A glutamate near the tail end of this target stands out, because two lysines from the binder's light chain reach toward its negative charge. It belongs to an acidic stretch, broken by a tryptophan and followed by a phenylalanine, that forms one side of the binding site. Strands carrying asparagine, methionine and leucine form another. The target is a DUF2218 domain-containing protein from Maritalea, and the chain shown may be only one domain of it.

Target sequence: MKRSTAIFKTEKGERYLGQLVKHFAHKIDAAYEGDKGYIKFEFGTVNLNADHQGLNMLIDALDQEALDRTKKVTENHLVRFAFREELESLDWEDFSFNA

The binder is an antibody Fv, a heavy and a light variable domain, numbered here straight along each chain rather than by an antibody scheme.

Starting design, heavy then light: VH: QVQLVQSGAEVKKPGSSVKVSCKASGGPLNSLGVGWVRQAPGQGLEWVGSVNPVFQVANYARKFQGRVTITADKSSNIAYMELTSLRFEDTAVYYCARIEFNSKKKKSTKLKSYLGVWGQGTTVTVSS VL: QSALTQPPSASGSPGQSVTISCTGTYNDVKDYNDISWYQQHAGKVPKLMIFEASKRPSGVPDRFSGSKSGNTASLTVSGLQAEDEADYYCSSKLKNTNLFVFGGGTKLTVL

Modelled complex:
């Protein structure tokens, strides 16, 4: 299992959360309620939480390829939705289990 | 002004466990949470790991994998670090630090973070 | 070995300037624009002096300045004072992670 987190600093976190989830909910298992939501892609799951600092995102995936794919799909859509804020990319921080 | 107050010094035997607490006052834990840094006598600073209080997920430095558990209780503003199977080499001062980042929200393409507020440290002595 | 390398010691006389380097020895450091510097007096807790390579927190004297060039970050202490005698650590995150790493520290002596 691979895991990564990112935060998009914004005052519109709940709005972008809803926009992201609504975009995918017509085709895949995705839902939100208030400031929390999820998107279950075939290759990975995104958990979302909006708070006073912005939109927090957590990805869980089976392997690195799936992790990178889930990052890319999530990031590309958010960048497009947040064009007024000039978002270019997210700073993904991967979890490491190198024992 | 934000402060981090840690639990008191501990003397432990090899093979036992220690759990250090870190309570934030004057402000909430950040979305990035609390990190833990240790310093053995005469040595430098060493990262142990951190916990994200939003998702309750922790990430540990490789050296501590399997022996450390870092948790946070967002409602009480307390973070914990538990280190098990203690060795003589674990004798150190253990600091908690609040992970902070630039909170200006106009534009951010990169997450920049630093350790802005430090607890007073908790001395853990492993001795037989 | 740390991914960040510092000289073990540095020294200067009062009123002089001293620069402490922090060099990435691997392609493991996330971003040299996100280097932070910590001061630690003997027996005391570390204190943040510089963040985001060059920014000073409130209350840190302006004689402490930070810069970067390529894979090297620098802390410059100008107008050196006796109270500046301390250990100095640079820190950053490892690439693609939220794991911090510290340099080995530099003991600054004021002559």
């Amino acid at each position: 299992m691979k895991r990564s987190t990112a935060i998009f600093k914004t005052e519109k976190g709940e709005r972008y959360l809803g926009q992201l989830v609504k975009h995918f909910a017509h085709k895949i298992d995705a839902a939100y309620e208030g400031d929390k939501g999820y998107i279950k892609f075939e290759f990975g799951t995104v958990n979302l939480n909006a708070d006073h600092q912005g939109l927090n995102m957590l990805i869980d995936a089976l392997d690195q390829e799936a992790l990178d794919r889930t990052k890319k799909v999530t990031e590309n859509h958010l960048v497009r939705f947040a064009f007024r804020e000039e978002l270019e990319s997210l700073d993904w921080e991967d979890f490491s289990f190198n024992a | 002004q934000v402060q981090l107050v840690q639990s008191g010094a501990e003397v432990k035997k090899p093979g036992s466990s220690v759990k250090v607490s870190c309570k934030a006052s004057g402000g909430p834990l950040n979305s990035l949470g609390v990190g833990w840094v240790r310093q053995a006598p005469g040595q430098g600073l060493e990262w142990v790991g951190s916990v994200n209080p939003v998702f309750q997920v922790a990430n540990y430095a490789r050296k501590f994998q399997g022996r450390v558990t870092i948790t946070a209780d967002k409602s009480s503003n307390i973070a914990y670090m538990e280190l098990t199977s203690l060795r003589f080499e674990d004798t150190a001062v253990y600091y908690c630090a609040r992970i902070e980042f630039n909170s200006k929200k106009k534009k951010s393409t990169k997450l920049k973070s630093y350790l802005g507020v430090w607890g007073q440290g908790t001395t853990v002595t492993v001795s037989s | 070995q740390s991914a960040l390398t510092q000289p073990p010691s540095a020294s200067g006389s009062p009123g002089q300037s001293v620069t402490i380097s922090c060099t990435g020895t691997y392609n493991d450091v996330k971003d040299y624009n996100d280097i932070s510097w910590y001061q630690q007096h003997a027996g005391k807790v570390p204190k943040l002096m510089i963040f985001e390579a060059s920014k000073r927190p409130s209350g840190v004297p302006d004689r402490f300045s930070g810069s970067k060039s390529g894979n090297t970050a620098s802390l410059t202490v100008s107008g050196l004072q006796a109270e500046d005698e301390a250990d100095y650590y640079c820190s950053s995150k490892l690439k693609n992670t939220n794991l911090f790493v510290f340099g080995g520290g530099t003991k600054l002596t004021v002559l």

Nothing here is measured in a laboratory: the structures are modelled, and each effect is called from a structure prediction model's score for the interface. The glutamate is Glu93, and light Lys30 and Lys93 are the lysines facing it. Heavy Phe55 lies against Asn47, Asn49, Asn56, Met57 and Leu58, while the long third heavy loop reaches Ile7, Lys9 and Asp91. Each variant below is compared with the running best, which at first is this starting design.

Does the binder bind the target better with arginine in place of heavy Lys107, arginine in place of light Asn96 and histidine in place of light Thr97? No, worse, according to the prediction. Light Asn96, in the third light loop, starts with a backbone-to-backbone hydrogen bond to the target's Asp94; Arg96 settles on nothing. Beside it, Thr97 only grazes Glu93 and Asp94, whereas His97 rests against Ser96. In the third heavy loop, Arg107 forms a salt bridge with Glu86, where Lys107 had simple packing. Arginine's bulk may disturb the light loop, but three replacements arrive together and none can be blamed alone. The starting design remains the running best.

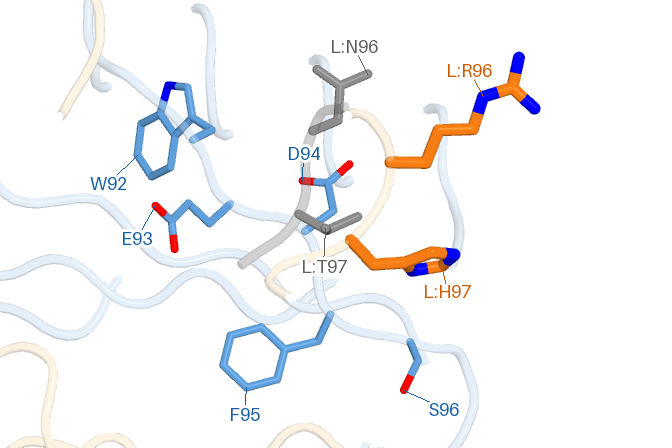
Close-up of arginine in place of light Asn96 and histidine in place of light Thr97, with the old side chains gray, the new ones orange and the target's Trp92, Glu93, Asp94, Phe95 and Ser96 blue. Only one of the repeated predictions is pictured each time, with dashes for its possible hydrogen bonds; only those that persist from model to model count as bonds in the text.

Does histidine in place of light Asn98 hurt the binder's binding? No, predicted binding is essentially unchanged. Asn98 sits near the end of the third light loop and packs on the target's Glu93. His98 keeps that packing, adds Phe95, and hydrogen-bonds to Thr5 and to both the side chain and backbone of Glu93. The ring suits this mixed polar and aromatic corner, yet the contacts don't explain why the extra bonds bring no gain. The running best stays as it is.

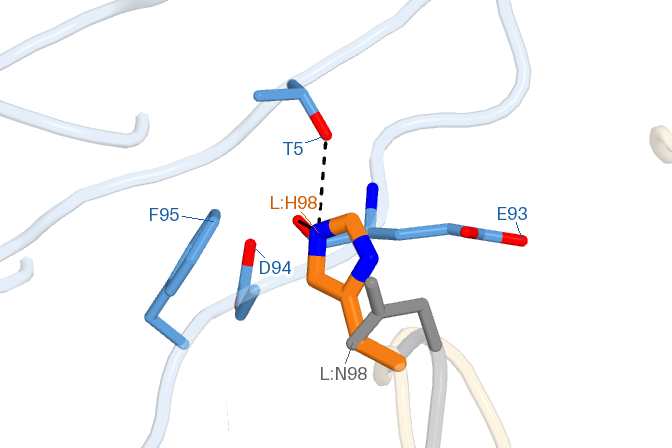
Close-up of histidine in place of light Asn98, with the target's Thr5, Glu93, Asp94 and Phe95.

Assume tyrosine is introduced in place of light Asn96. Is binding to the target predicted to drop? Yes, it is predicted to drop. The backbone pairing with the target's Asp94 disappears, and Tyr96 merely brushes that residue. Nearby, heavy Asn59 and the backbone of heavy Tyr60 gain hydrogen bonds to Ser96, and light Leu99 packs there too, without rescuing the result. This is a single replacement, so the loss belongs to it; a likely reason is that a side chain much larger than asparagine fits poorly here. The starting design is still carried forward.

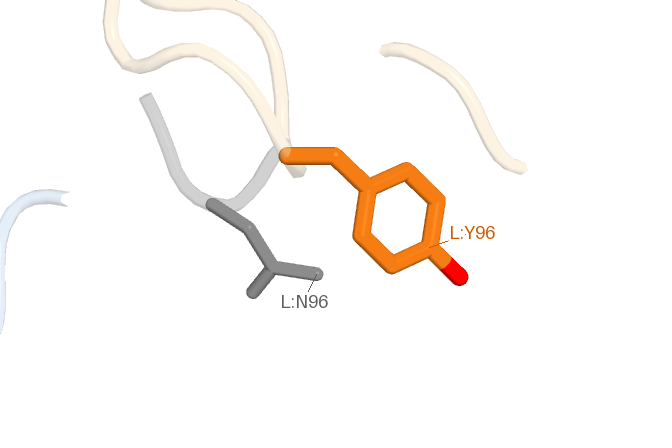
Close-up of tyrosine in place of light Asn96, with the old binder laid onto the new pose and no target residue close enough to be drawn.

How is binding affected by threonine in place of heavy Lys106 together with arginine in place of heavy Leu111? Positively, in the prediction. Both residues sit in the third heavy loop. Lys106 only skims the target's Glu85, and Thr106 has no lasting contact. Leu111 packs on Ile7 and Asp91 and bonds to Asp91 through its backbone. Arg111 keeps all of that, then adds a side-chain hydrogen bond to the backbone of Asp91 and a salt bridge with Glu93. Its positive charge suits that acidic neighbor, but the pair came together, so the source of the gain stays open. Both replacements are carried forward in the new running best.

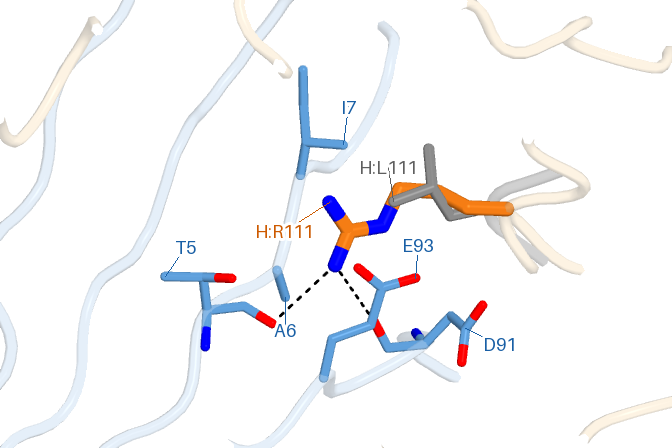
Close-up of arginine in place of heavy Leu111, with the target's Thr5, Ala6, Ile7, Asp91 and Glu93.

Tell me whether phenylalanine in place of heavy Leu29, glutamate in place of heavy Ser103 and tyrosine in place of heavy Lys112 leave the binder binding the target better or worse than the running best. Better, by prediction. Position 29 is in the first heavy loop, the other two in the third. Neither Leu29 nor Lys112 holds the target, and Phe29 and Tyr112 don't either. Ser103 and Glu103 both come only loosely near Lys9. The contacts therefore don't explain the gain, and no single replacement can claim it. All three join the running best.

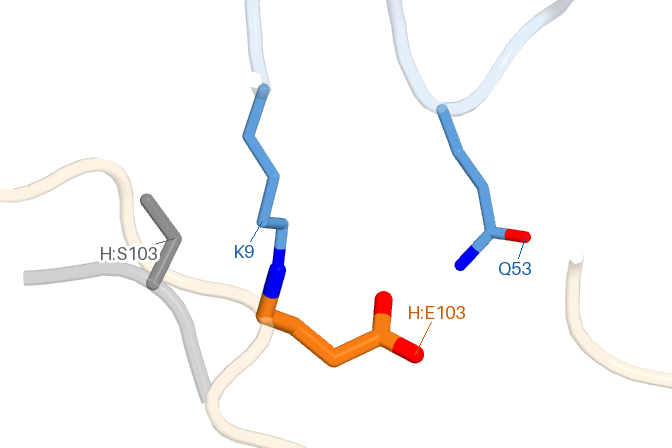
Close-up of glutamate in place of heavy Ser103, with the target's Lys9 and Gln53.

Label the variant with tyrosine in place of heavy Phe101, arginine in place of heavy Asn102 and leucine in place of light Thr97 as gain, loss, or neutral with respect to binding. Loss, as modelled. Phe101 packs on the target's Ile7, Lys9 and Gln53, and the backbone of Asn102 hydrogen-bonds to Lys9; Tyr101 and Arg102 keep none of this. Heavy Ser31 also loses its bonds to Asp51 and Gln53. New hydrogen bonds to Ser96 and Asp94 appear elsewhere, while Leu97 touches the target as lightly as Thr97 did. Arginine beside Lys9 puts two positive charges close together, which may contribute, though the three effects can't be separated. The running best is unchanged.

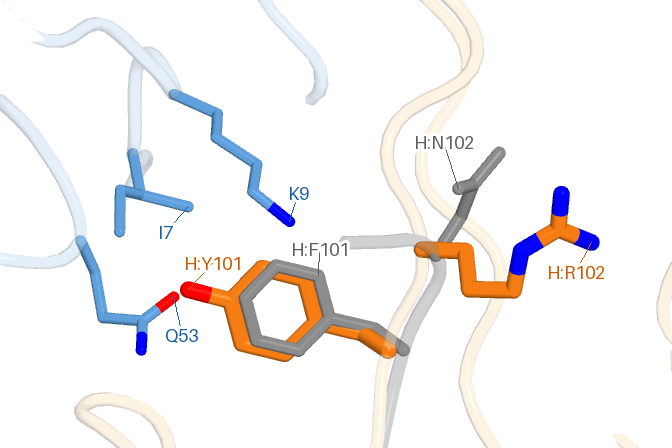
Close-up of tyrosine in place of heavy Phe101 and arginine in place of heavy Asn102, with the target's Ile7, Lys9 and Gln53.

Does the binder bind the target better with leucine in place of heavy Glu103, glycine in place of heavy Ser108 and histidine in place of heavy Arg111? No, about the same, the model suggests. Leu103 now packs on the target's Ile7, Lys9 and Gln53, with a backbone bond to Lys9, where Glu103 had little. His111 keeps a hydrogen bond to Glu93 but gives up the salt bridge and the contacts with Ile7 and Asp91. Gly108, like Ser108, has only glancing contact. Heavy Phe101 leaves Lys9, and Thr109 loses its bond to the backbone of Ser89. Gains and losses may simply offset each other. None of the three is carried forward.

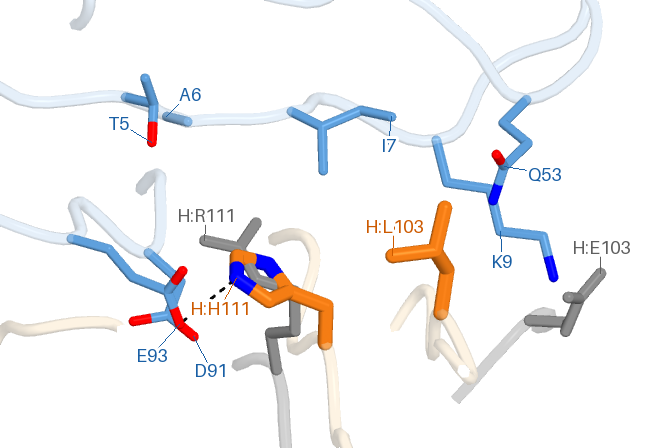
Close-up of histidine in place of heavy Arg111 and leucine in place of heavy Glu103, with the target's Thr5, Ala6, Ile7, Lys9, Gln53, Asp91 and Glu93.

Does the combination of aspartate in place of heavy Asn30, tyrosine in place of heavy Phe55 and tyrosine in place of heavy Arg111 hurt the binder's binding? Yes, it is predicted to hurt binding badly. Phe55, in the second heavy loop, packs across the target's Asn47 to Asn49 and Asn56 to Leu58. Tyr55 keeps most of that and hydrogen-bonds to the backbone of Asn47 and Asn56, but leaves Leu48 and Asn49. Tyr111 swings to Lys9, abandoning Ile7, Asp91 and Glu93. Residue 30 barely meets Gln53 either way, and light Asn96 loses its pairing with Asp94. Leaving Ile7 and Asp91 may be part of the cost, but the contacts don't isolate a cause. The running best stands.

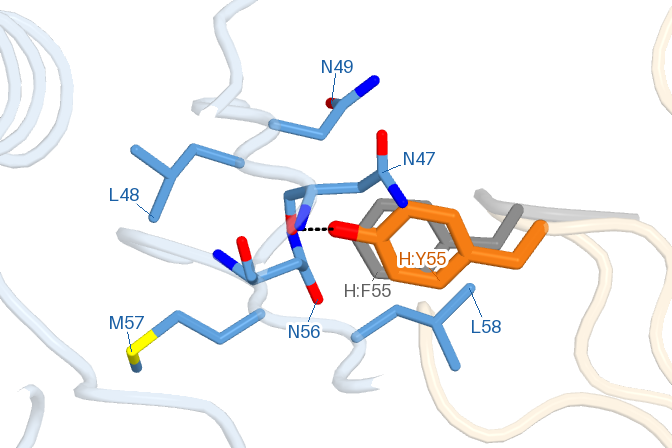
Close-up of tyrosine in place of heavy Phe55, with the target's Asn47, Leu48, Asn49, Asn56, Met57 and Leu58.

Assume isoleucine is introduced in place of heavy Thr109. Is binding to the target predicted to drop? No, it is predicted to stay level. Thr109, in the third heavy loop, packs on the target's Phe8 and Leu87 and hydrogen-bonds to the backbone of Ser89. Ile109 keeps only Leu87, and heavy Lys107 loses its backbone pairing with Glu88. Isoleucine's side chain can't hydrogen-bond, but its greasy surface suits Leu87, which perhaps balances the loss. Thr109 stays in the running best.

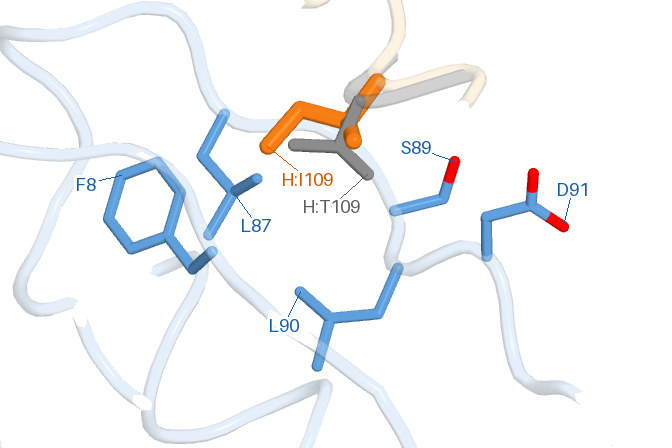
Close-up of isoleucine in place of heavy Thr109, with the target's Phe8, Leu87, Ser89, Leu90 and Asp91.

How is binding affected by arginine in place of heavy Phe55, tyrosine in place of heavy Phe101 and phenylalanine in place of heavy Lys104? Very negatively, in the prediction. Before the change, Phe55 covers Met57, Leu58 and the neighboring asparagines, Phe101 packs on Ile7, Lys9 and Gln53, and Lys104 has no stable partner. Afterward the model can't place the complex reliably, so new contacts aren't worth reading. A charged arginine is a poor stand-in for a greasy ring beside Met57 and Leu58, which may matter here, though the other two replacements share the doubt. The running best is kept.

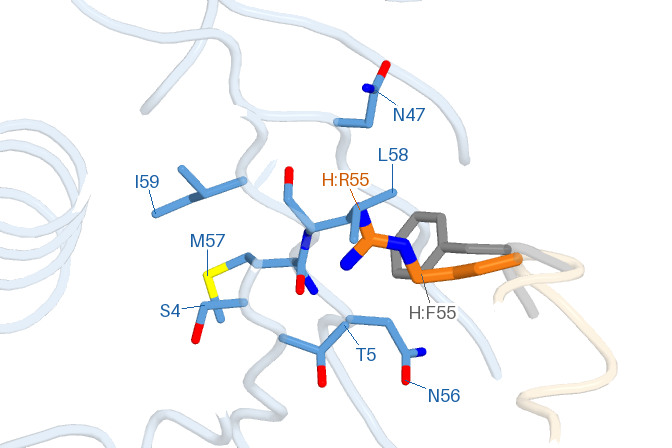
Close-up of arginine in place of heavy Phe55, with the variant laid onto the earlier design's pose and the target's Ser4, Thr5, Asn47, Asn56, Met57, Leu58 and Ile59.

Tell me whether arginine in place of heavy Asn59 leaves the binder binding the target better or worse than the running best. Worse, by prediction. Asn59, in the second heavy loop, packs on the target's Phe95 and hydrogen-bonds to the backbone of Ser96. Arg59 stays on Phe95 but bonds instead to the backbone of Glu93 and Asp94. Light Asn98 picks up a bond to the backbone of Asp94, while light Asn96 and heavy Lys107 lose their backbone pairings. The longer side chain probably disturbs a compact arrangement that asparagine fits. Asn59 remains.

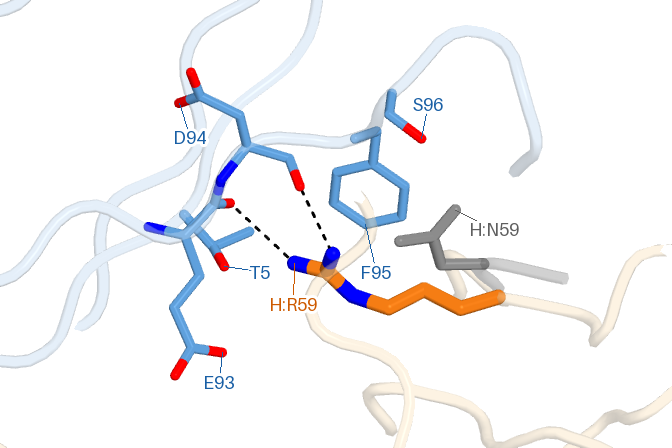
Close-up of arginine in place of heavy Asn59, with the target's Thr5, Glu93, Asp94, Phe95 and Ser96.

Label the variant with isoleucine in place of heavy Phe55 and threonine in place of light Asn98 as gain, loss, or neutral with respect to binding. Loss, and a large one in the prediction. Phe55 starts out spread over the strand patch from Asn47 to Leu58, and Asn98 packs on Glu93. The variant has no trustworthy modelled pose to compare. Isoleucine is greasy too, but it is smaller and has no aromatic ring, so it may cover the patch less well; threonine's share is unknown. Neither replacement is kept.

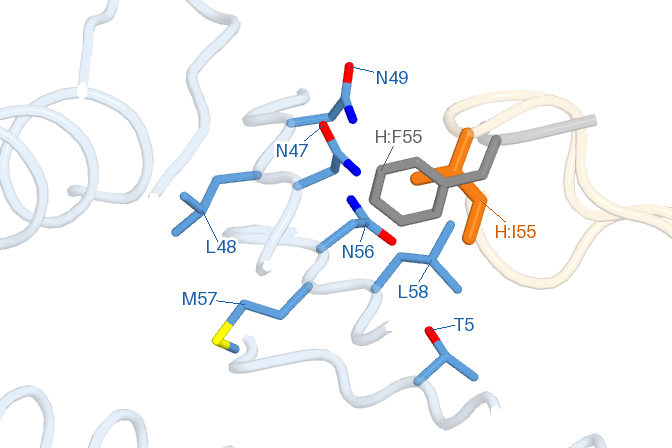
Close-up of isoleucine in place of heavy Phe55, with the target's Thr5, Asn47, Leu48, Asn49, Asn56, Met57 and Leu58.

Does the binder bind the target better with proline in place of heavy Phe55 and arginine in place of light Lys93? No, far worse, the model predicts. Lys93, in the third light loop, forms a salt bridge with the target's Glu93, and arginine would keep the positive charge. Proline offers neither phenylalanine's ring nor its reach over Met57 and Leu58, which makes it the likelier problem. Again the pose is too uncertain to show what replaces the old contacts, and the pair isn't separated. The running best holds.

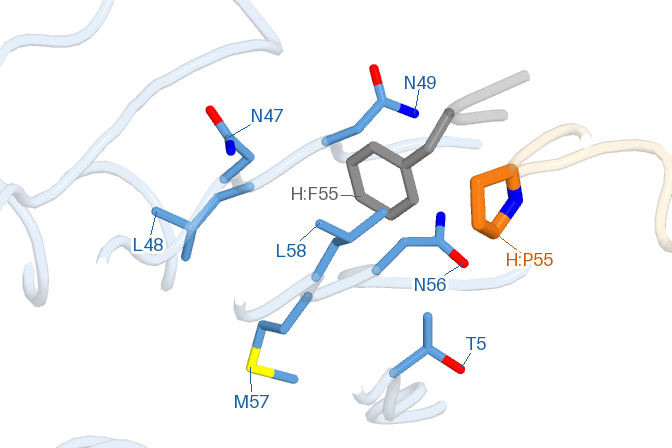
Close-up of proline in place of heavy Phe55, with the target's Thr5, Asn47, Leu48, Asn49, Asn56, Met57 and Leu58.

Does asparagine in place of light Thr97 hurt the binder's binding? No, predicted binding is essentially unchanged. Thr97 has only slight contact with the target's Glu93 and Asp94; Asn97 packs on Ser96. Light Asn98 gains a bond to the backbone of Asp94, while light Asn96 loses its pairing there and heavy Thr109 its bond to Ser89. These small exchanges may cancel out. Thr97 stays.

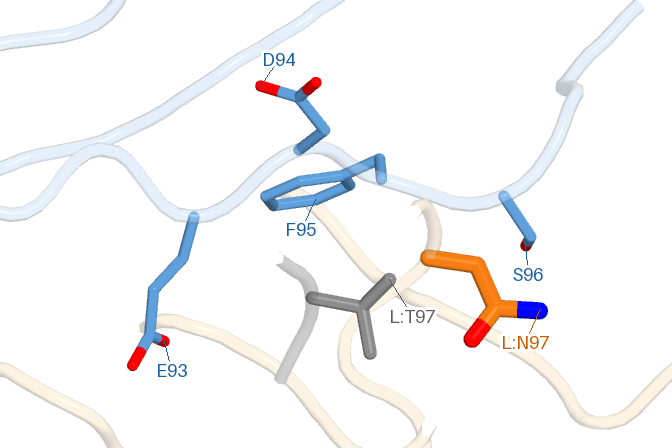
Close-up of asparagine in place of light Thr97, with the target's Glu93, Asp94, Phe95 and Ser96.

Assume leucine is introduced in place of heavy Arg111. Is binding to the target predicted to drop? No, it is predicted to rise. Leu111 gives up the salt bridge with Glu93 but still packs on the target's Ile7 and Asp91 and keeps its backbone bond to Asp91. Nearby, heavy Asn102 gains a side-chain bond to Lys9, and heavy Lys104 packs on Lys9 and bonds to the backbone of His52. A greasy side chain plausibly suits Ile7 better than a charged one. This position is back to its starting residue, so arginine's salt bridge was not essential to the earlier gain. Leu111 enters the running best.

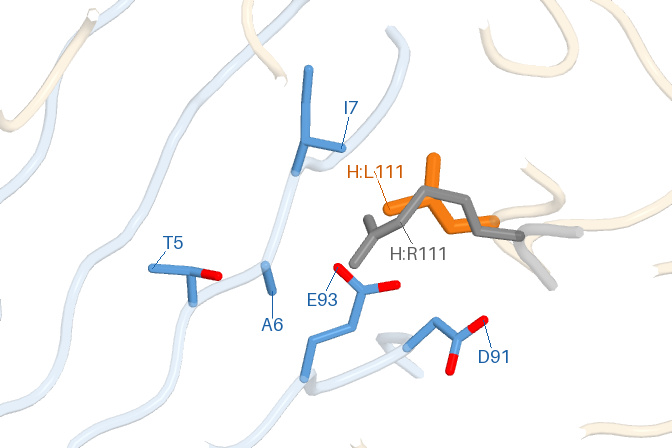
Close-up of leucine in place of heavy Arg111, with the target's Thr5, Ala6, Ile7, Asp91 and Glu93.

How is binding affected by glycine in place of heavy Asn59, aspartate in place of heavy Ser108 and alanine in place of heavy Leu111? Negatively, in the prediction. Gly59 loses the hydrogen bonds to the target's Ser96 and most of the contact with Phe95. Ala111 barely reaches Ile7 and Asp91, and Asp108 stays as marginal near Lys9 as Ser108 was. Heavy Lys110 gains a salt bridge with Asp91, but that doesn't make up the difference. Two side chains that held the target have been cut short, a plausible reason for the loss, though their shares can't be told apart. The running best is unchanged.

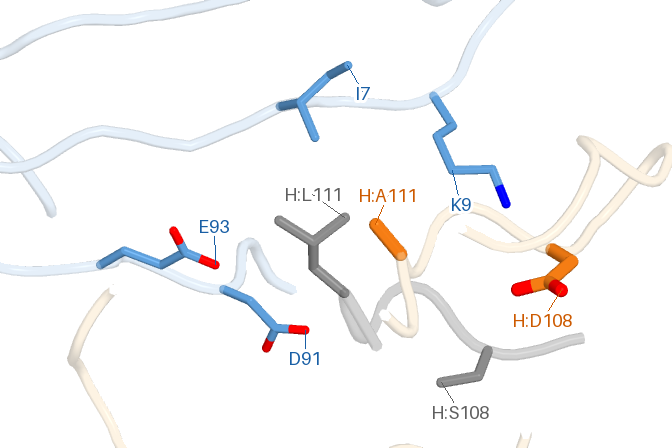
Close-up of alanine in place of heavy Leu111 and aspartate in place of heavy Ser108, with the target's Ile7, Lys9, Asp91 and Glu93.

The best design overall is therefore the one reached with Leu111. It differs from the start by Phe29, Glu103, Thr106 and Tyr112, all in the heavy chain, and is predicted to bind far better.

Final design, heavy then light: VH: QVQLVQSGAEVKKPGSSVKVSCKASGGPFNSLGVGWVRQAPGQGLEWVGSVNPVFQVANYARKFQGRVTITADKSSNIAYMELTSLRFEDTAVYYCARIEFNEKKTKSTKLYSYLGVWGQGTTVTVSS VL: QSALTQPPSASGSPGQSVTISCTGTYNDVKDYNDISWYQQHAGKVPKLMIFEASKRPSGVPDRFSGSKSGNTASLTVSGLQAEDEADYYCSSKLKNTNLFVFGGGTKLTVL

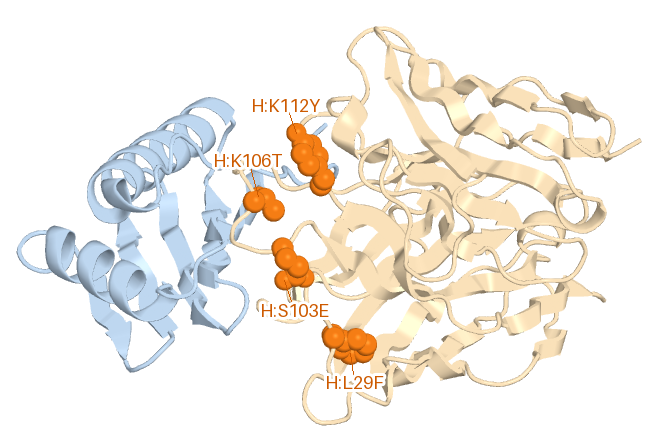
The whole final complex, with the target pale blue, the binder pale orange and the side chains that differ from the start shown as orange spheres.

What does this target want from a binder? The predictions favor a broad aromatic side chain at heavy 55, over Asn47 to Asn49 and Asn56 to Leu58. Every variant that replaces Phe55 fares far worse, though always with other changes alongside. They favor leucine at heavy 111, against Ile7 and Asp91: it beats arginine in a direct swap, and alanine looks too short. At heavy 59, a compact polar asparagine serves Phe95 and Ser96; arginine alone is worse, and glycine is suspect. Heavy Phe101 and Asn102, facing Ile7, Lys9 and Gln53, look worth keeping, though they were never tested singly.

On the light chain, the predictions favor asparagine at 96 and advise against bulky tyrosine there. Lysines at 30 and 93 match the acidic stretch, but neither has been tested alone. Light 97 and 98 and heavy 109 tolerate at least one replacement each. Finally, added contacts are not a reliable guide: new hydrogen bonds often bring no predicted gain, and some helpful changes never touch the target.